# Charge, Grease and Backbone: Fitting a Nanobody to a Glyoxalase-Related Domain

Some protein surfaces ask for several kinds of chemistry at once. The target here, a glyoxalase-related protein domain-containing protein from unclassified Devosia (possibly one domain of it), offers positive charge, nonpolar side chains and open backbone groups within a single site. A binder must answer the charges without leaving the nonpolar parts uncovered.

Target sequence: MHSFLDAKQMARALRQGLADRQLELSHSDCLELVALQFGFADWNRLAARINAEAQPPALPPGWTLTGIGRGNAYRAGLDPDLPGAMHVASTSPNDIVDVDEFGGLMRTIPAAPWRGKTVRLGAELMGKAVERGAIWLKLDAADGRPINVANTPARGDFGWTGREVVMAVPETAALIRYGLQLAGGGEIWARGFRLEEAAGN

Starting nanobody sequence: QVQLVESGGGLVQVGGSLRLSCVVSGSFNGPQEIGWYRQAPGKRREMVADIWSDDTTYYAGSVKGRFTISRDNAKKTSYLQMNNVKPEDTGVYYCRLFLDGSYWGQGTQVTVSS

A model of the two together, with the target as the first chain:
């Protein structure tokens, strides 16, 4: 399977194939021809695009990566093609990922302004072949003990749809943590994260 | 805080039945996604069955029609009914709660003998 990320391999194969047919082109000439096949004006432009795709995604301000596992089974961050959207995707071949692994993005804020209130965490989600995705909300005490956790899970293919998590914040809460996560294969997007006071019981 | 404890494993003959239980404890809101997974020695842990907060169920192809996942929300317990078991069903069975990440039980051994 070949994409423009395989361009150097393709150029080597092209050069060998031409040589087998008594046609000599340099490796650099073959790189230029491969770049043209992918619609780039020259190799330098294709190489720049390859380097850009290899860069870690940018993070929204105040957000950090989350996940458990070995290796880099997930890619997470802002989606450069969808302004304002965060993206988490499996990078494993054929979406085969160890069940212990997950990827995601998290924000942590102080609980103090929310104590005694009920909060509503909202966001819009979009998914492609999602095995197990969610937005989630967690409350931690000052000593790190978890107080409560909830999520709104999603699976499959779906367009932008609103999801909410509602939770009462007790006086003992020190931190509110929330985020977007993906376990297993697929891709999930989130946008418009907001935390607001809800009318609760 | 969140803890899961599996039970009900043991030795079962080919073609027989066994019921596994997973008791969940700790603080979390409402019904959540609970799944059953299994792991044979030297192999990856694989999904067996899954039940979502709306009671929608999913099964691996290798167990569909033979296994049934269910739960009792009042008891915070999930069940896996294993019918017509086969030698390839041998392994350690784990339950999983999916929240801000995965929470796993310690596992319960199921051994299918001929």
């Amino acid at each position: 399977m070949h994409s423009f990320l395989d361009a150097k391999q393709m150029a080597r194969a092209l050069r060998q194939g031409l040589a087998d047919r008594q046609l000599e082109l340099s490796h650099s000439d073959c790189l230029e021809l491969v770049a043209l096949q992918f619609g780039f004006a020259d190799w330098n432009r294709l190489a720049a695009r390859i380097n850009a795709e290899a860069q870690p995604p940018a993070l929204p301000p105040g957000w950090t990566l989350t996940g458990i596992g070995r290796g880099n089974a997930y890619r997470a961050g802002l989606d450069p093609d969808l302004p304002g959207a965060m993206h988490v995707a499996s990078t494993s071949p054929n979406d085969i990922v160890d069940v212990d692994e997950f990827g995601g993005l998290m924000r942590t804020i102080p609980a103090a302004p929310w104590r005694g209130k009920t909060v509503r965490l909202g966001a819009e989600l979009m998914g492609k072949a999602v095995e197990r995705g969610a937005i989630w909300l967690k409350l931690d005490a000052a000593d790190g003990r978890p107080i409560n956790v909830a999520n709104t899970p999603a699976r499959g293919d779906f367009g932008w749809t609103g999801r909410e998590v509602v939770m009462a914040v007790p006086e003992t809460a020190a931190l509110i943590r929330y985020g977007l996560q993906l376990a297993g294969g697929g891709e999930i997007w989130a946008r418009g994260f907001r935390l607001e006071e809800a009318a609760g019981n | 805080q969140v803890q899961l404890v599996e039970s009900g494993g043991g030795l079962v003959q080919v073609g027989g039945s066994l019921r596994l239980s997973c008791v969940v404890s700790g603080s979390f809101n409402g019904p959540q996604e609970i799944g059953w997974y299994r792991q044979a020695p030297g192999k990856r842990r694989e999904m067996v069955a899954d039940i979502w907060s709306d009671d929608t169920t999913y099964y691996a192809g290798s167990v569909k029609g033979r296994f049934t996942i269910s739960r009792d929300n009042a008891k915070k317990t999930s069940y896996l009914q294993m019918n017509n078991v086969k030698p390839e069903d041998t392994g350690v069975y784990y339950c999983r709660l999916f929240l801000d990440g995965s929470y796993w039980g310690q596992g319960t051994q199921v051994t299918v003998s001929s």

Residues are numbered sequentially along each chain as shown. On the target, R132, K138 and R155 supply positive charge, V99, F102, W136 and V149 supply nonpolar surface, and N148, V149, N151 and Q181 offer backbone groups. The nanobody meets them mainly with its three binding loops, CDR1, CDR2 and CDR3. All structures and binding effects described here were computed, not measured. Each mutant was compared with the reference, the best design so far, which at first was the starting nanobody.

## 1. F98S

F98 sat in CDR3, its ring packed against target R132, G133, A134, Q181 and A183, while its backbone hydrogen-bonded to N151. The swap put a small polar side chain there.

It was F98S whose predicted consequences for binding are reported here: binding worsened, and the reference stayed as it was. S98 kept the backbone bond to N151 but lost all the packing. The likely reason is that serine is too small and polar to replace the ring.

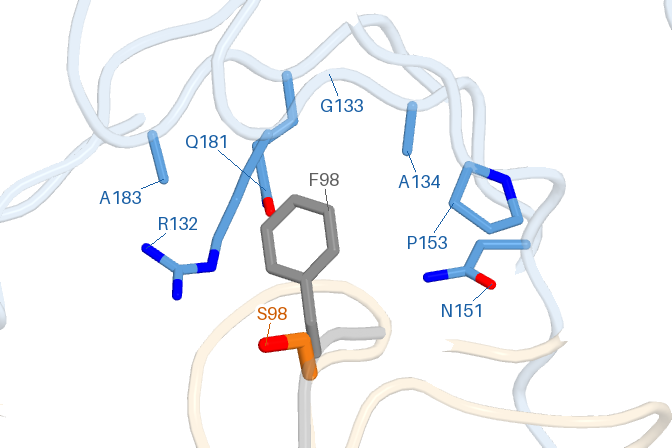
Close-up of F98S with the old side chain in gray, the new one in orange and target residues, including R132, N151, Q181 and A183, in blue. The close-ups each come from a single predicted structure, whose polar contacts are dashed; only those that persist from model to model count as bonds in the text.

## 2. R96H

R96, also in CDR3, lay close to target R132, placing two positive charges near each other. The swap replaced arginine with histidine, a smaller ring that carries less positive charge.

Evaluated by prediction, this mutant bound about as strongly as the reference, which was retained. H96 packed on R132 and hydrogen-bonded to it, and small contacts appeared in CDR1. Easing the charge clash may have helped, but the contacts do not show why there was no net gain.

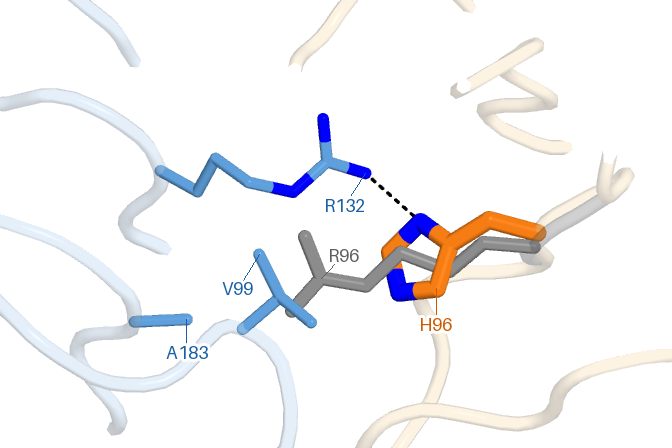
Close-up of R96H near target residues V99, R132 and A183.

## 3. D50L + W52E + F98Y + D100P

Two swaps fell in CDR2 and two in CDR3. D50 formed salt bridges with target R132 and R155, and W52 packed on A154 and R155. F98 held its packing and its bond to N151. Binder D100 packed on W136 and V149, paired with K138 and made a backbone hydrogen bond to Q181.

Here is what the four swaps did to this binder in the prediction: they lowered affinity by a large margin, so the reference stood. None of the new residues could be placed with confidence. Two acids that had faced positive charges were gone, which probably contributed, but the swaps cannot be judged separately.

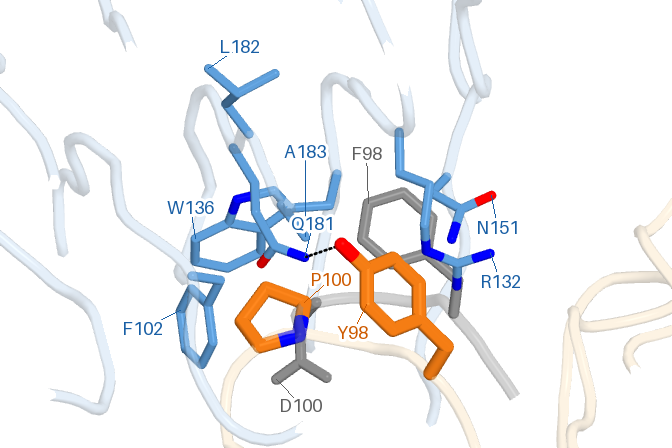
Close-up of F98Y and D100P near target residues F102, R132, W136 and Q181.

## 4. E33W

E33 in CDR1 packed on target R132 and formed a salt bridge with it. The swap exchanged this acid for a large, uncharged aromatic residue.

With E33W in place, predicted binding fell, and the reference was kept. W33 still packed on R132, but the salt bridge was gone. Contact alone was apparently a poor substitute for a negative charge facing arginine.

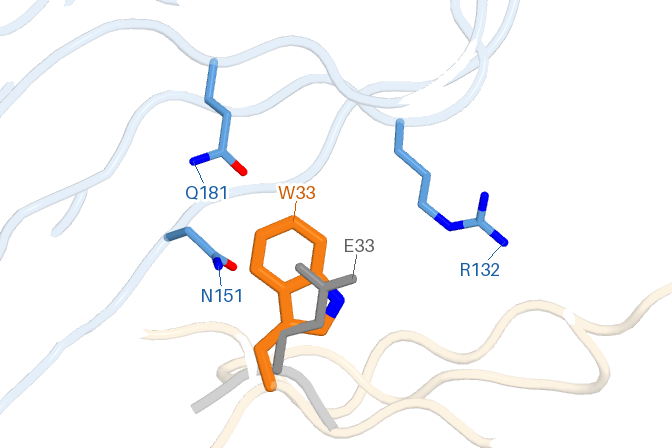
Close-up of E33W, with the old binder laid onto the new pose, near target residues R132, N151 and Q181.

## 5. F98I

This swap returned to F98, with its packing on R132, G133, A134, Q181 and A183. Isoleucine is nonpolar, as phenylalanine is, but has no aromatic ring.

Predicted affinity for the target after F98I: reduced, with the reference unchanged. The model gave no reliable placement for I98, so its contacts cannot be read. Taken with F98S, the result suggests that the aromatic ring itself matters here, beyond being nonpolar.

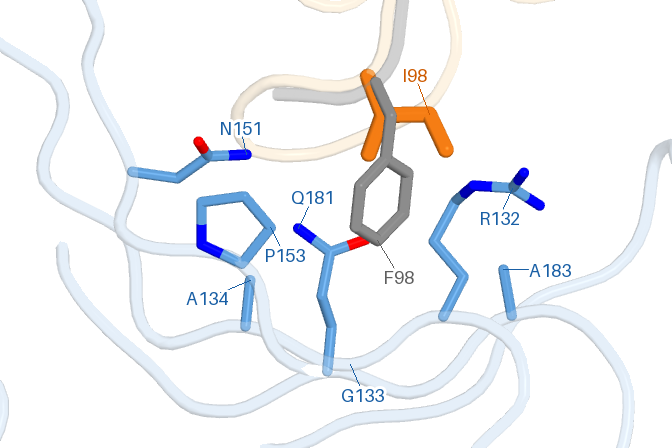
Close-up of F98I, laid onto the earlier design's pose, near target residues R132, N151, Q181 and A183.

## 6. W52Y

W52 in CDR2 packed on target A154 and R155. Tyrosine keeps an aromatic ring but is smaller and carries a hydroxyl group.

It was W52Y whose modelled consequences for binding came next: binding improved, and this mutant became the new reference. Y52 packed on both R132 and R155. Nearby, E33 gained packing on P153 but lost its packing on R132, and D50 lost its salt bridge with R155 and came close to the like-charged E131. A smaller aromatic ring may suit the space beside the two arginines, though the mixed changes leave the gain only partly explained.

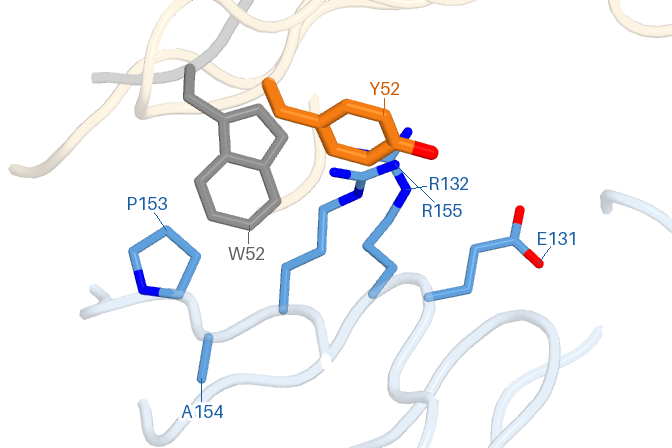
Close-up of W52Y near target residues R132, P153, A154 and R155.

## 7. F28S + P31F + F98E + D100V

In CDR1, F28 packed on target V149 and made a backbone hydrogen bond to N148, while P31 packed on P153. In CDR3, F98 packed on R132, G133, Q181 and A183, and D100 paired with K138 beside W136 and V149.

Evaluated as a set, these swaps gave a mutant predicted to bind far more weakly than the reference, which was carried on. No new residue had a trustworthy position. Removing the nonpolar F28 and the charge of D100 may both have hurt, but nothing here separates the four.

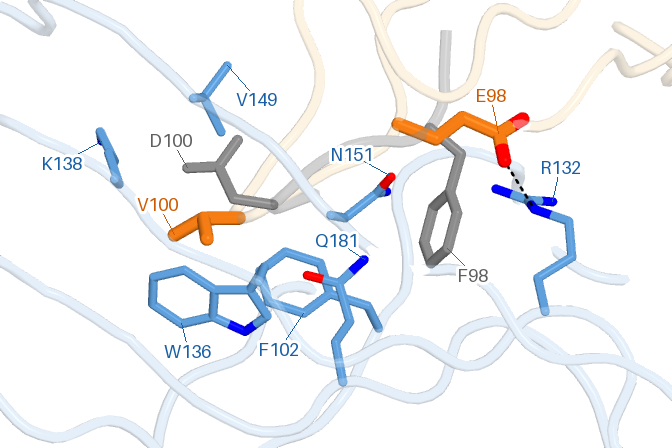
Close-up of F98E and D100V near target residues R132, W136, K138 and Q181.

## 8. E33D + D50G + Y52F + G101N

E33 formed a salt bridge with target R132 and packed on P153. D50 also paired with R132, Y52 packed on R132 and R155, and G101 in CDR3 made a backbone hydrogen bond to Q181.

Here is what this set did to the binder, as modelled: it lowered affinity greatly, leaving the reference in place. D33 kept the salt bridge, but G50 had no steady contact. F52 packed on V99 and R132, N101 packed on I68 instead of bonding to Q181, and the whole pose shifted. Loss of the charge at position 50 is a plausible contributor, not an isolated cause.

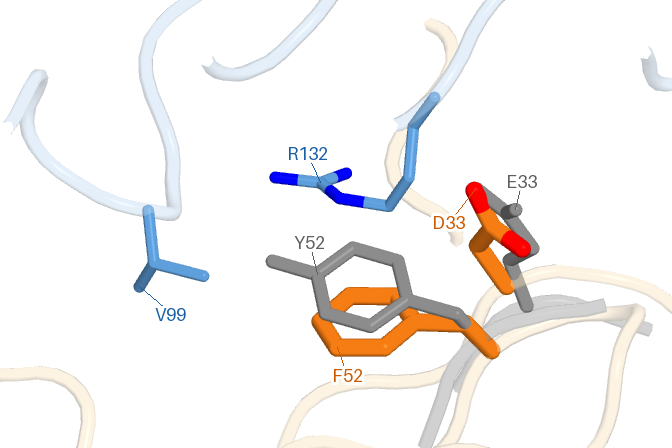
Close-up of Y52F and E33D, with the old binder laid onto the new pose, near target residues V99 and R132.

## 9. S27A + F28Y + F98I + L99V

S27 in CDR1 packed on target N148 and hydrogen-bonded to it. F28 and L99 both packed on V149, and L99 also made backbone bonds to N151 and Q181. F98 kept its usual packing.

With all four swaps in place, predicted binding fell sharply, and the reference remained. None of the new side chains was placed confidently. F98I had already weakened predicted binding alone, so it probably contributed; the shares of the others are unknown.

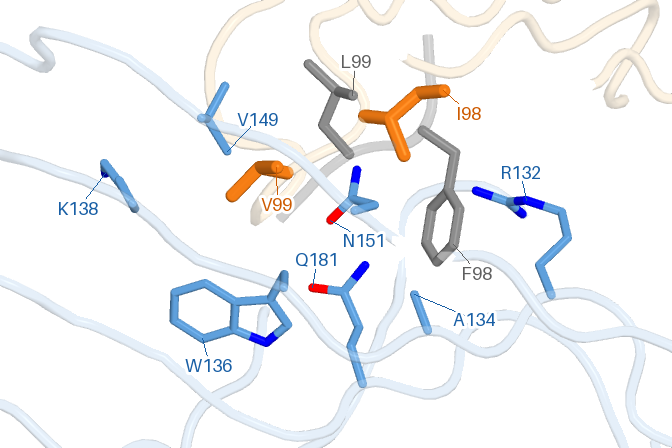
Close-up of L99V and F98I near target residues R132, V149, N151 and Q181.

## 10. L99Q

L99 in CDR3 packed on target V149, with backbone hydrogen bonds to N151 and Q181. Glutamine is similar in size but polar.

Predicted affinity for the target after L99Q: greatly reduced, so the reference held. Q99 still touched V149 and kept the bond to Q181, but the bond to N151 disappeared. The pose moved, and CDR1 lost backbone bonds to N148 and V149. A polar side chain probably suits the nonpolar V149 poorly.

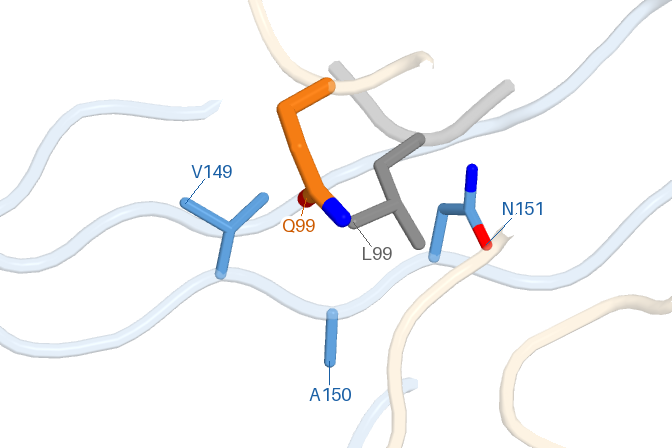
Close-up of L99Q near target residues V149, A150 and N151.

## 11. N29D + D50E + Y52L + G101L

N29 in CDR1 made a backbone-to-backbone hydrogen bond with target V149. D50 paired with R132, Y52 packed on R132 and R155, and G101's backbone bonded to Q181.

It was this four-part mutant whose computed effect on binding followed: binding worsened, and the reference was retained. D29 kept the V149 bond and added bonds to N148, and E50 paired with both arginines. However, L52 made only slight contact with R155, and L101 packed on F102 while the backbone bonds to Q181 from positions 99 and 101 were lost. Added charge pairing evidently did not offset the other changes.

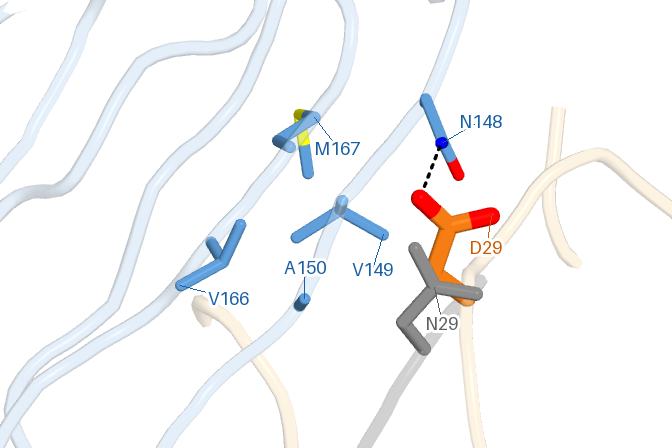
Close-up of N29D near target residues N148, V149, A150 and V166.

## 12. S27Q + F28N + G30I + D100S

S27 bonded to and packed on target N148, F28 packed on V149, and G30 lightly touched N151. D100 paired with K138 and packed on W136 and V149.

Evaluated together, these swaps produced a mutant expected to bind much more weakly than the reference, which did not change. Q27 and N28 found no lasting contact, and I30 only grazed N148. S100 kept a hydrogen bond to K138 but lost the packing and the charge. The pose shifted as well. Swapping nonpolar F28 for polar asparagine may have loosened CDR1.

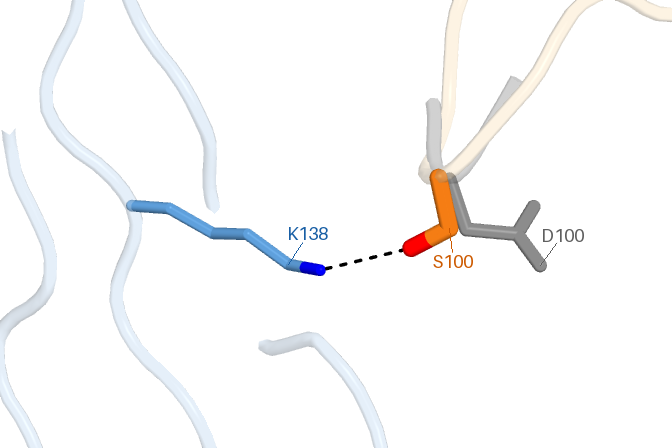
Close-up of D100S, with the old binder laid onto the new pose, near target residue K138.

## 13. S27G + G30F + D100E + G101Q

The same four kinds of contact were at stake: S27 with target N148, G30 lightly with N151, D100 with K138, W136 and V149, and the G101 backbone with Q181.

Here is what the prediction gave for this binder: lower affinity, with the reference kept. E100 preserved the salt bridge, packing and backbone bond of D100. Elsewhere, G27 and Q101 made only light contact, F30 settled nowhere, and CDR1 lost backbone bonds to N148 and V149. The weakening therefore probably arose away from position 100.

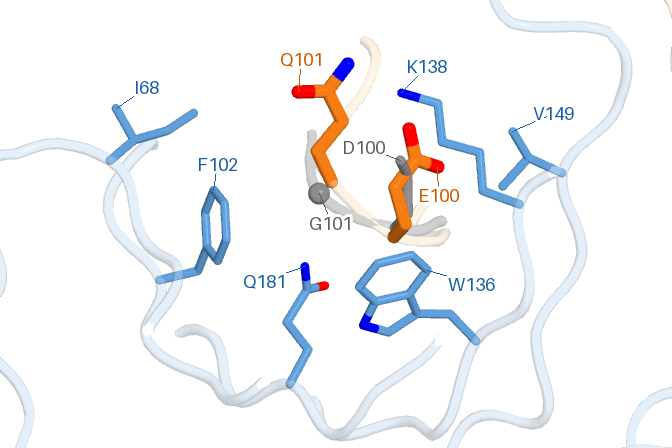
Close-up of D100E and G101Q near target residues F102, W136, K138 and Q181.

## 14. N29S + E33D + T56S + D100Y

N29 held its backbone bond with target V149, E33 paired with R132 and packed on P153, and T56 in CDR2 lightly touched R155. D100 paired with K138, packed on W136 and V149, and bonded through its backbone to Q181.

With these swaps in place, predicted binding rose, and the mutant became the new reference. S29 and D33 kept the listed contacts of their predecessors, while S56 gained a hydrogen bond to R155. Y100 gave up the salt bridge but packed on F102, W136 and K138 and bonded to T66. Its aromatic ring may suit this partly nonpolar pocket, though no single swap can claim the gain.

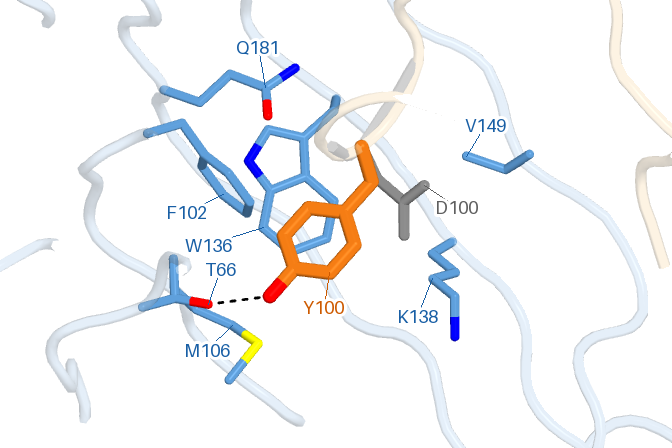
Close-up of D100Y near target residues T66, F102, W136 and K138.

## 15. G101R

G101, the neighbor of Y100, made a backbone hydrogen bond to target Q181. The swap gave this position a long, positively charged side chain.

Predicted affinity for the target after G101R: strongly reduced, with the reference unchanged. R101 packed on F102 and lost its bond to Q181. Y100 took up a backbone bond to Q181 but lost its bond to T66, and L99 no longer packed on V149. The bulk of arginine probably disturbed its neighbors.

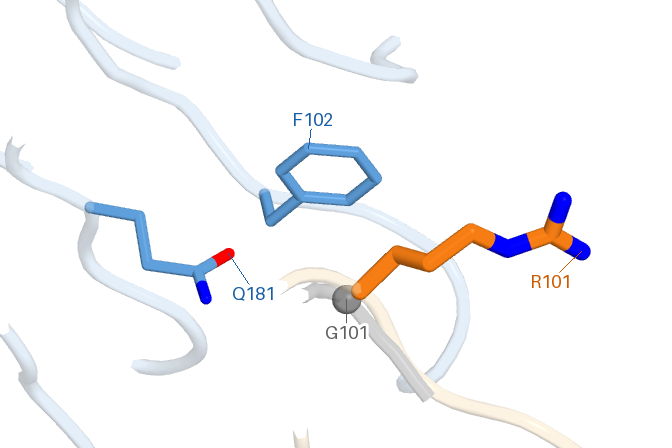
Close-up of G101R near target residues F102 and Q181.

## 16. S29R + F98W + Y100N + G101N

S29 shared a backbone bond with target V149, and F98 packed on R132, G133, Q181 and A183. Y100 bonded to T66 and packed on F102, W136 and K138, while G101's backbone bonded to Q181.

It was this combination whose predicted consequences closed the series: binding worsened by a large margin, and the reference stood. No replacement had a dependable position. Losing the ring at position 100 may have mattered, but the swaps were not tested apart.

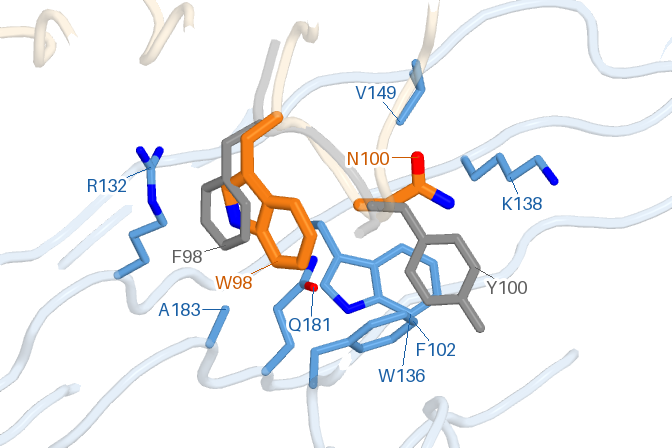
Close-up of F98W and Y100N near target residues F102, R132, W136 and K138.

## The final design

The best design was the mutant from section 14, which carries W52Y + N29S + E33D + T56S + D100Y relative to the start. It was predicted to bind far more strongly than the starting nanobody, with a confidently modelled interface.

Final nanobody sequence: QVQLVESGGGLVQVGGSLRLSCVVSGSFSGPQDIGWYRQAPGKRREMVADIYSDDSTYYAGSVKGRFTISRDNAKKTSYLQMNNVKPEDTGVYYCRLFLYGSYWGQGTQVTVSS

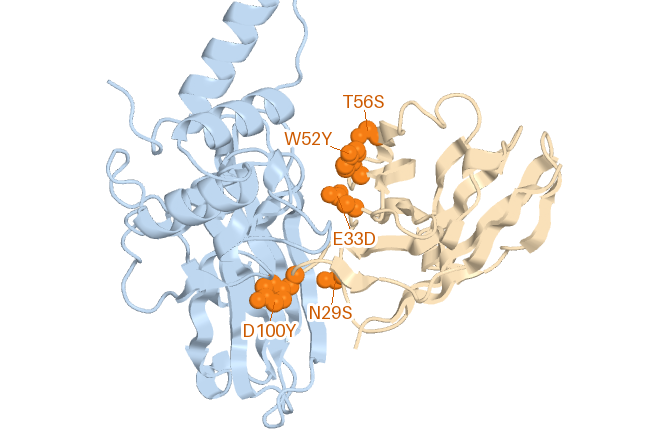
The whole final complex, with the target in pale blue, the binder in pale orange and the side chains that differ from the start as orange spheres.

## What this target wants from a binder

The predictions favor an aromatic center in CDR3. Position 98 is best kept as phenylalanine: serine and isoleucine each weakened predicted binding alone, and tyrosine, glutamate and tryptophan appeared only in losing sets. Position 99 favors leucine over polar glutamine, facing target V149. Position 100 accepted tyrosine in a winning set, beside F102, W136 and K138; proline, valine, serine, glutamate and asparagine all came in losing sets, so their individual effects remain uncertain. Position 101 favors glycine, whose backbone meets Q181. Arginine there was costly alone, and no set with a larger residue succeeded.

Around the target's arginines, the predictions favor acids and a modest aromatic ring. Position 33 wants a negative charge toward R132: tryptophan lost ground alone, while aspartate kept the salt bridge, in one winning set and one losing set. Aspartate at position 50 is the safe choice, since its replacements were tried only in losing sets. Tyrosine at position 52 improved on tryptophan in a clean comparison. Serine at position 56 came with a bond to R155, but its own share is unproven.

In CDR1, the predictions favor keeping S27 and F28 near N148 and V149, and a small residue at position 29 that preserves the backbone bond to V149, though only combined swaps speak to these positions. Position 96 tolerated histidine with little change. Above all, avoid removing the ring at 98, putting a polar side chain at 99, adding bulk at 101 or losing the acid at 33.